The site on the bacterial large ribosomal subunit protein bL21 posed a mixed chemical problem. Its strands presented aliphatic and aromatic side chains among histidines and charged residues, so a binder had to cover nonpolar surface while finding partners for the polar groups beside it. The binder was a nanobody, numbered here sequentially along the chain rather than by an antibody scheme.

Target sequence: MYAIIEAKGFQFRVSPDDIIKIPYTEGKEGDKIRFDKVLFYHDGKKHVVGTPYIPGMYVEAEIVRHGREKKILVFRYIRRENMRRLKGHRQPFTEVKILKIAKEE

Starting nanobody: EVQLVESGGGLVQPGGSLRLSCAASGVTSSTNIKGWFRQAPGKGREFVATHLSSDSGGRTNYADSVKGRFTISRDNAGNSVYLQMNSLRAEDTAVYYCLFWILDEDNPAFVQLYWGQGTQVTVSS

Predicted complex (target, then binder):
Amino acid sequence: MYAIIEAKGFQFRVSPDDIIKIPYTEGKEGDKIRFDKVLFYHDGKKHVVGTPYIPGMYVEAEIVRHGREKKILVFRYIRRENMRRLKGHRQPFTEVKILKIAKEE
Amino acid sequence: EVQLVESGGGLVQPGGSLRLSCAASGVTSSTNIKGWFRQAPGKGREFVATHLSSDSGGRTNYADSVKGRFTISRDNAGNSVYLQMNSLRAEDTAVYYCLFWILDEDNPAFVQLYWGQGTQVTVSS
């Protein structure tokens, strides 16, 4: 099962137990965060598409660490002119572990 | 660069049928989600139908307003998605957009949404 979420202007395909890199997100290692902009959910048999978001659905994650990339490759949909400004800059990121995909009761 | 081109729109009488096509170019990944949204005058884009790739189970989903009348299908070889629209009604009048969510091969969590330019469907007596 998986969801597609929107976070920090980007879209991510996520499943429980995934560790993913996202743009820097404020918080301490071990903090739980919630992504409530869920665009798509697939439970293994059926899927639901949001318009634009699925009401009441969220993804819970835990901050694993923060870091900076030595090279600029993490979020490649940056406009071309901004790519030139990023050549000498290490992009900050947050690694999160996906804990669950759930719906508000 | 991924580009989506819709075709098959036009003017049709109530109760009639149209078949929309969306051809994708520049797609290098076999893993994607394909679908159709529509936008009526003065409204936001609304969901119509989705079709998952075969590695996601190949399943479909429809908006309640179109169930039983519309059928989404795909051409595995051609990176195309289709929408067969039957029993058309005046409220189906809209610009129809295809969309692809394409998984990034280099960043496994990242996906990218692409929209087509739209094709007009007008249902008028």

All structures and all effects of sequence changes were inferred by computational prediction, and none was measured. Each variant was compared with the parent sequence, meaning the best design up to that point.

## T50Q and V111Y

In the binder's CDR2, T50 hydrogen-bonded to target H47 and rested on V49. In CDR3, V111 paired its backbone with target Q11 and packed against Q11, F12 and R13. With T50Q and V111Y, predicted binding weakened greatly. No reliable pose emerged. Either larger side chain might have crowded the interface, but their effects could not be separated.

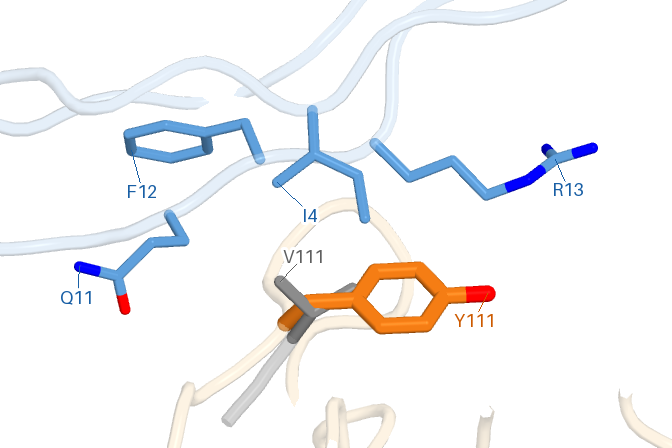
V111Y beside target I4, Q11, F12 and R13, with the old side chain in gray, the new one in orange and target residues in blue. Each close-up shows one of several predicted models, with close polar atoms joined by dashes; the text goes by what most predictions agree on, which may be fewer bonds.

## W101L

The binder's CDR3 residue W101 lay against target I4 and L39 and hydrogen-bonded to Q11. When it came to W101L, predicted binding stayed about where it was. Leucine kept only I4, and the nanobody shifted, losing some contacts while framework F37 reached target F40. The new packing may have offset the losses, but the parent was retained.

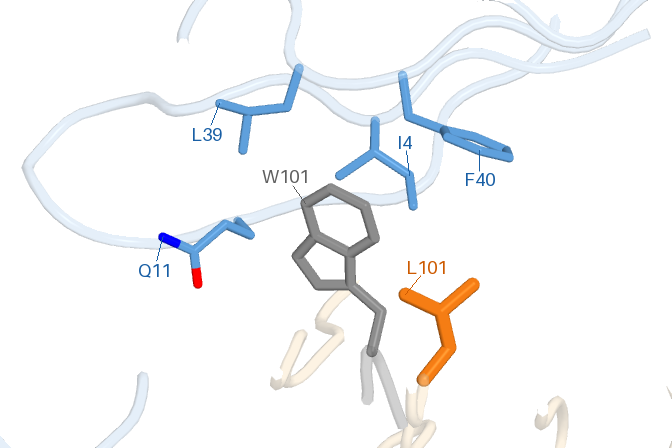
W101L with target I4, Q11, L39 and F40.

## L52P

The next swap was L52P, at a CDR2 leucine that nestled against target F40, H42 and H47. The predicted outcome was a decline in binding. The variant could not be placed with confidence. Proline has less reach, lacks an amide hydrogen and restricts the backbone, any of which could have disturbed this contact.

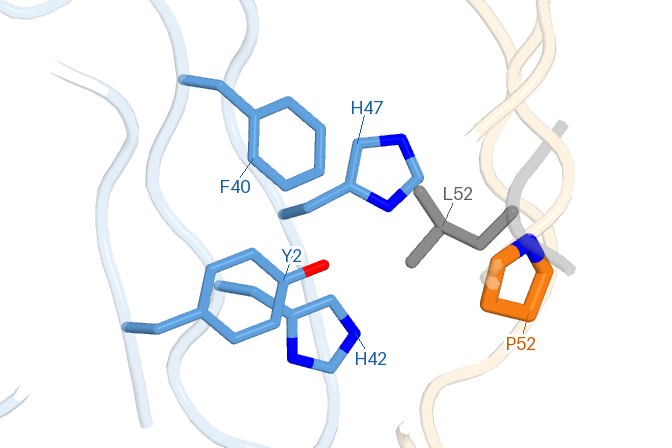
L52P with target Y2, F40, H42 and H47.

## L113F and Y114D

In CDR3, L113 only grazed target Q11, and Y114 only grazed Y77. Following L113F and Y114D, predicted binding was reduced. Again the pose was uncertain. Such marginal contacts did not explain the loss, although one or both residues may have supported the loop's shape.

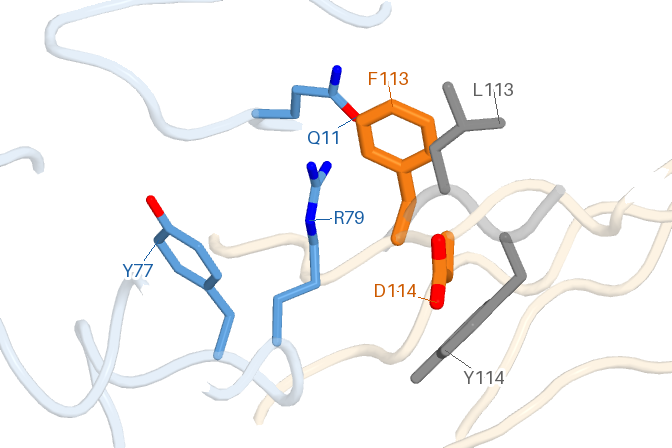
L113F and Y114D with target Q11, Y77 and R79.

## R59D

R59, in CDR2, lay along target K45 and hydrogen-bonded to its backbone. With R59D, predicted binding improved greatly, and this variant became the parent. The aspartate hydrogen-bonded to target H42 and H47 and packed against H42, while binder S56 gained hydrogen bonds to Y2 and R13. A short carboxylate probably suited the histidine pair, and the swap also removed a positive charge from beside target K45 and K46.

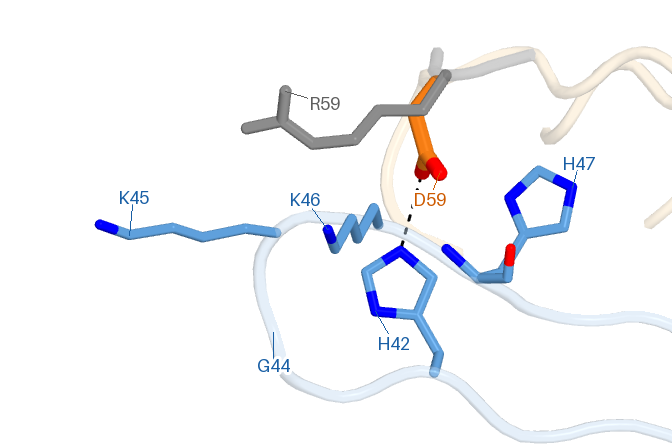
R59D with target H42, K45, K46 and H47.

## A109H

CDR3 residue A109 made a backbone-to-backbone hydrogen bond with target R13 and touched I20. As for A109H, modelled binding got better, and the swap was carried forward. Histidine preserved both contacts, added another hydrogen bond to the R13 backbone and packed against D18. Its polar ring apparently used surface that a methyl group could not reach, outweighing a lost contact between binder Q112 and target Y77.

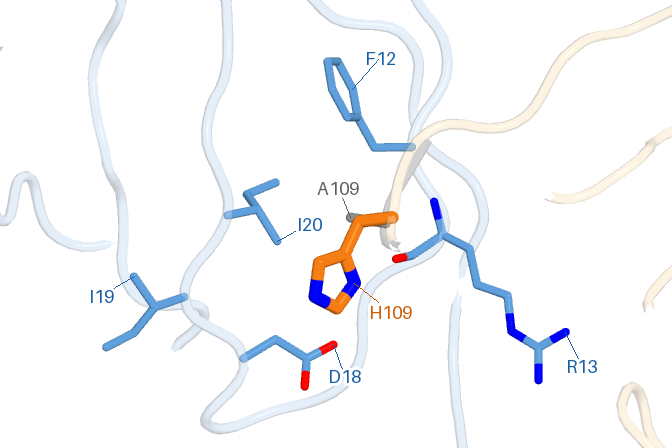
A109H with target R13, D18, I19 and I20.

## G57V

The swap G57V added a branched side chain to a CDR2 position that had only brushed target H42. The result was a decline in predicted binding. Valine found no lasting partner, while binder D55 and S56 lost their hydrogen bonds to target R13, and S56 its bond to Y2. The loop may have needed glycine's backbone freedom to position these neighbors.

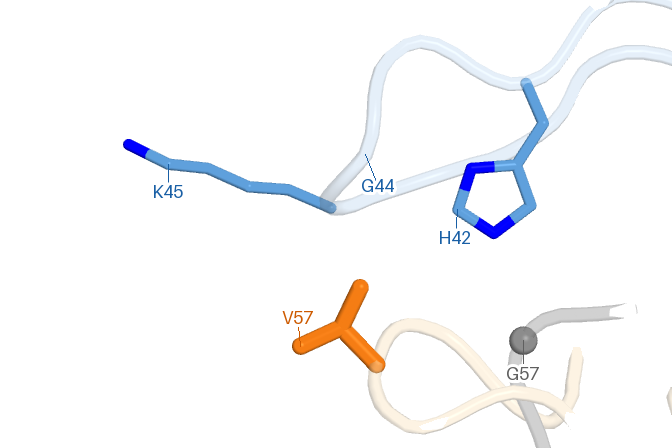
G57V with target H42, G44 and K45, the old binder laid onto the new pose.

## D55Y and D59T

In CDR2, the D55 backbone hydrogen-bonded to target R13, and D59 engaged H42 and H47. Following D55Y and D59T, computed binding was reduced. Threonine still bonded to both histidines but no longer packed on H42, tyrosine scarcely met R13, and binder S56 lost its R13 bond. Removing two negative charges near basic residues may have been costly, though neither swap was tested alone.

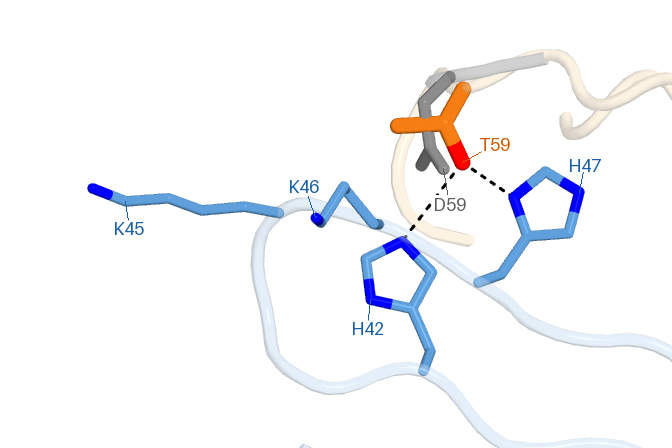
D59T with target H42, K45, K46 and H47.

## I33L

I33, in CDR1, sat against target F40. With I33L, predicted binding weakened. Leucine still met F40, but the hydrogen bonds from binder D55 to target R13 and from W101 to Q11 disappeared, while others formed at binder N32 and D59. The two side chains are isomers, so the difference in branching presumably nudged the neighboring loops.

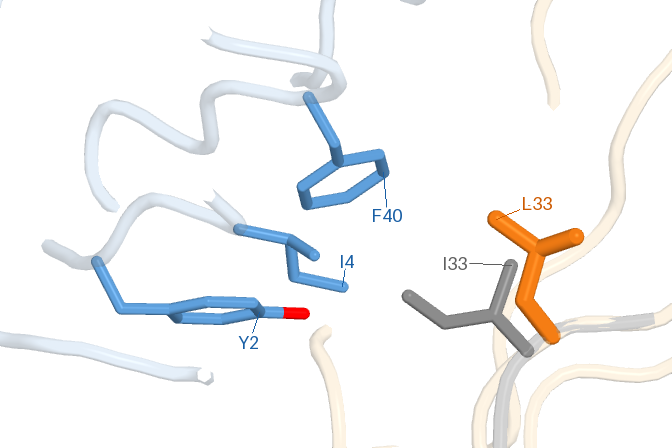
I33L with target Y2, I4 and F40.

## D59E and Y114H

Binder D59 bridged target H42 and H47, whereas Y114 by then had no stable target contact. When it came to D59E and Y114H, predicted binding got worse. Glutamate kept both histidine bonds and reached K46, and H114 remained unengaged, but binder D55 and S56 lost their bonds to target R13 and Y2. The longer acid may have displaced CDR2, although a contribution from Y114H could not be excluded.

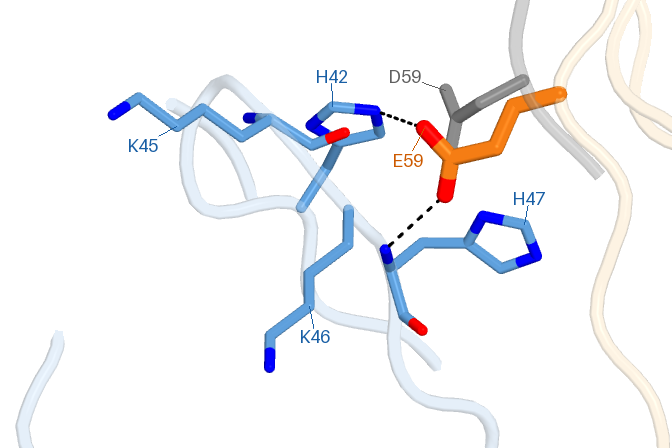
D59E with target H42, K45, K46 and H47.

## G57A

Another swap, G57A, placed a methyl group on the CDR2 glycine at the fringe of target H42. The computed outcome for binding was a decline. Alanine just reached K45, and the binder's G58 backbone bonded to H47, but the same D55 and S56 bonds were lost as with valine. That so small a side chain did this suggested a backbone requirement for glycine.

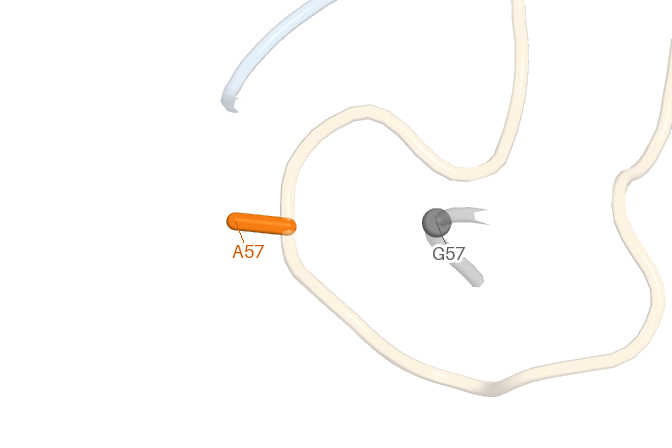
G57A, with the old binder laid onto the new pose and no target residue near enough to draw.

## L103Q and F110L

In the parent's CDR3, L103 leaned on target R13 and F110 on F10. Following L103Q and F110L, predicted binding was enhanced, and both swaps entered the parent sequence. Glutamine made no persistent contact, while L110 packed against both F10 and F12, and binder V111 moved its packing from F12 to I4. Leucine may have fitted the two rings better while glutamine suited an exposed position, but the gain belonged to the pair.

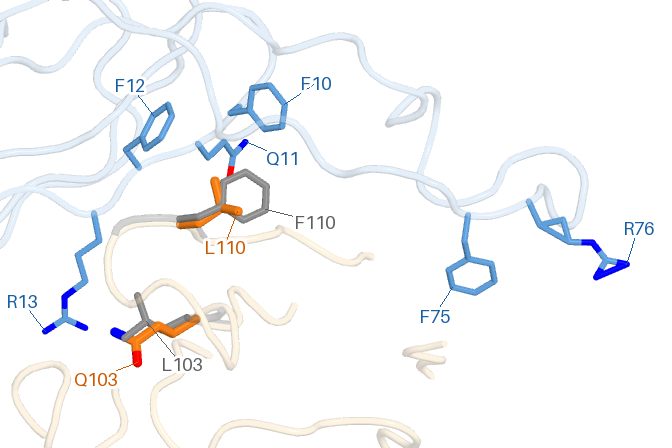
F110L and L103Q with target F10, F12, R13 and R76.

## T50G

Binder T50 hydrogen-bonded to target H47 and packed against H47 and V49. With T50G, modelled binding weakened. Glycine held no target contact, and the nanobody shifted, taking its I33 and L52 off target F40 while F37 moved onto it. Threonine's hydroxyl and methyl groups had probably helped to fix the binder's position.

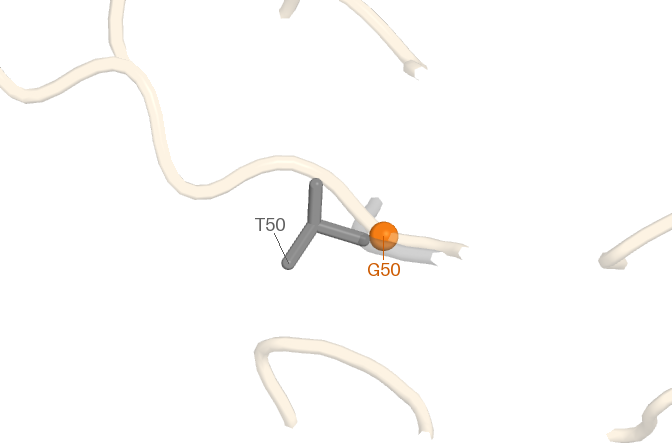
T50G, with the old binder laid onto the new pose and no target residue within drawing range.

## W101H

By this stage, binder W101 covered target I4, L39 and F40 and hydrogen-bonded to Q11. As for W101H, predicted binding got worse. Histidine retained only I4, which binder V111 no longer touched. The smaller, more polar ring probably covered this nonpolar patch poorly. Size alone was not a sufficient explanation, since leucine had been tolerated in an earlier parent, with a shifted pose.

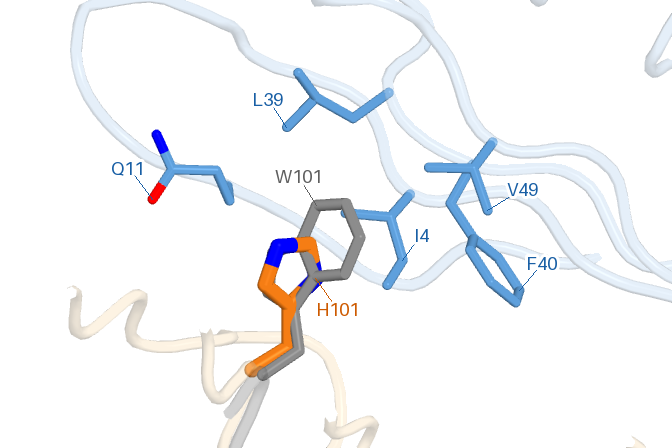
W101H with target I4, Q11, L39 and F40.

## L110A

The swap L110A shortened the CDR3 side chain that lay against target F10 and F12. The outcome was a decline in predicted binding. Alanine left both rings and only skimmed Q11. Binder D104 and D106 formed salt bridges with target R76, and V111 returned to F12, but these gains apparently could not replace the leucine's hydrophobic packing.

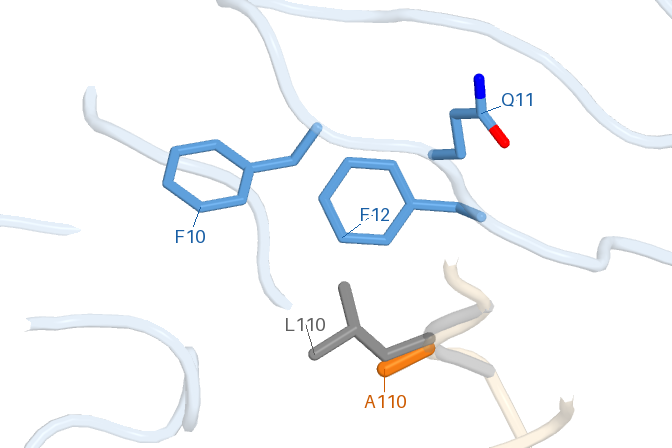
L110A with target F10, Q11 and F12.

## D59N and W101Y

Binder D59 held target H42 and H47, while W101 spanned I4, L39, F40 and Q11. Following D59N and W101Y, computed binding was reduced. Asparagine bonded to H47 and the K45 backbone but lost H42, and tyrosine kept only I4. Binder S56 also lost target R13, and V111 lost I4. Either the missing charge or the smaller ring could have been responsible.

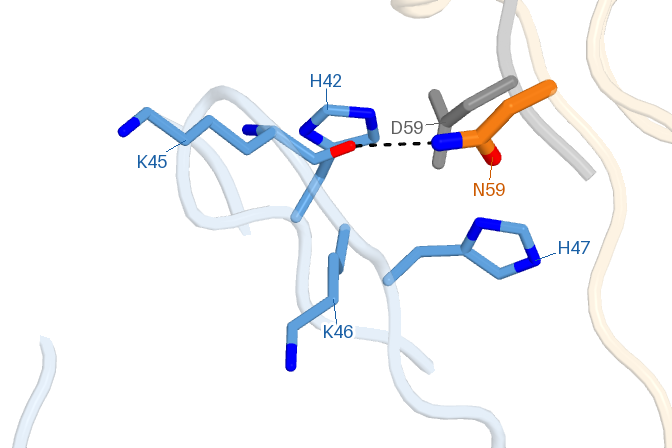
D59N with target H42, K45, K46 and H47.

## The resulting design

The best design overall carried R59D, L103Q, A109H and F110L. It was predicted to bind far better than the starting nanobody, with a confidently modelled interface.

Final sequence: EVQLVESGGGLVQPGGSLRLSCAASGVTSSTNIKGWFRQAPGKGREFVATHLSSDSGGDTNYADSVKGRFTISRDNAGNSVYLQMNSLRAEDTAVYYCLFWIQDEDNPHLVQLYWGQGTQVTVSS

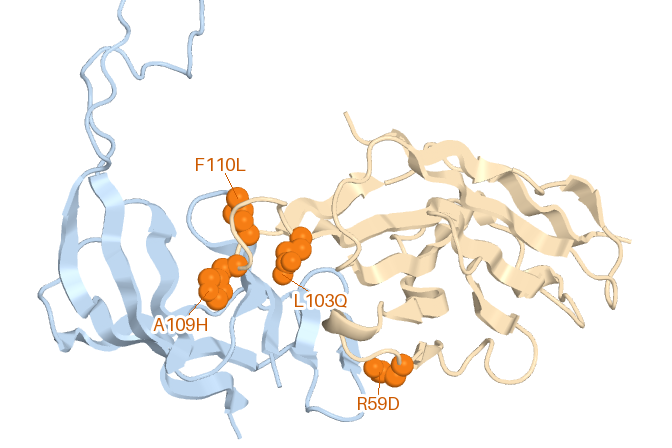
The whole final complex, with the target in pale blue, the binder in pale orange and side chains that differ from the start as orange spheres.

The predictions favored a binder that combined short polar side chains at the target's histidines with hydrophobic cover on its strands. At target H42 and H47, they favored aspartate at binder position 59, supported by threonine at 50 and framework N61. Arginine at 59 was much poorer, and variants with threonine, glutamate or asparagine also fell short, though each carried a second swap. Target I4, L39 and F40 were well served by W101, I33 and L52, and target F10 and F12 by leucine at 110. Along the Q11 to R13 strand, binder V111 and H109 supplied backbone pairing, with the histidine ring extending to target D18 and I20.

The predictions argued against replacing G57, since even alanine cost D55 and S56 their bonds to target R13 and Y2. They also disfavored proline at 52, leucine at 33, histidine at 101, and the trimming of positions 50 and 110 to glycine and alanine. Salt bridges to target R76 were absent from the best design, whose predicted binding rested on close packing and well-placed hydrogen bonds.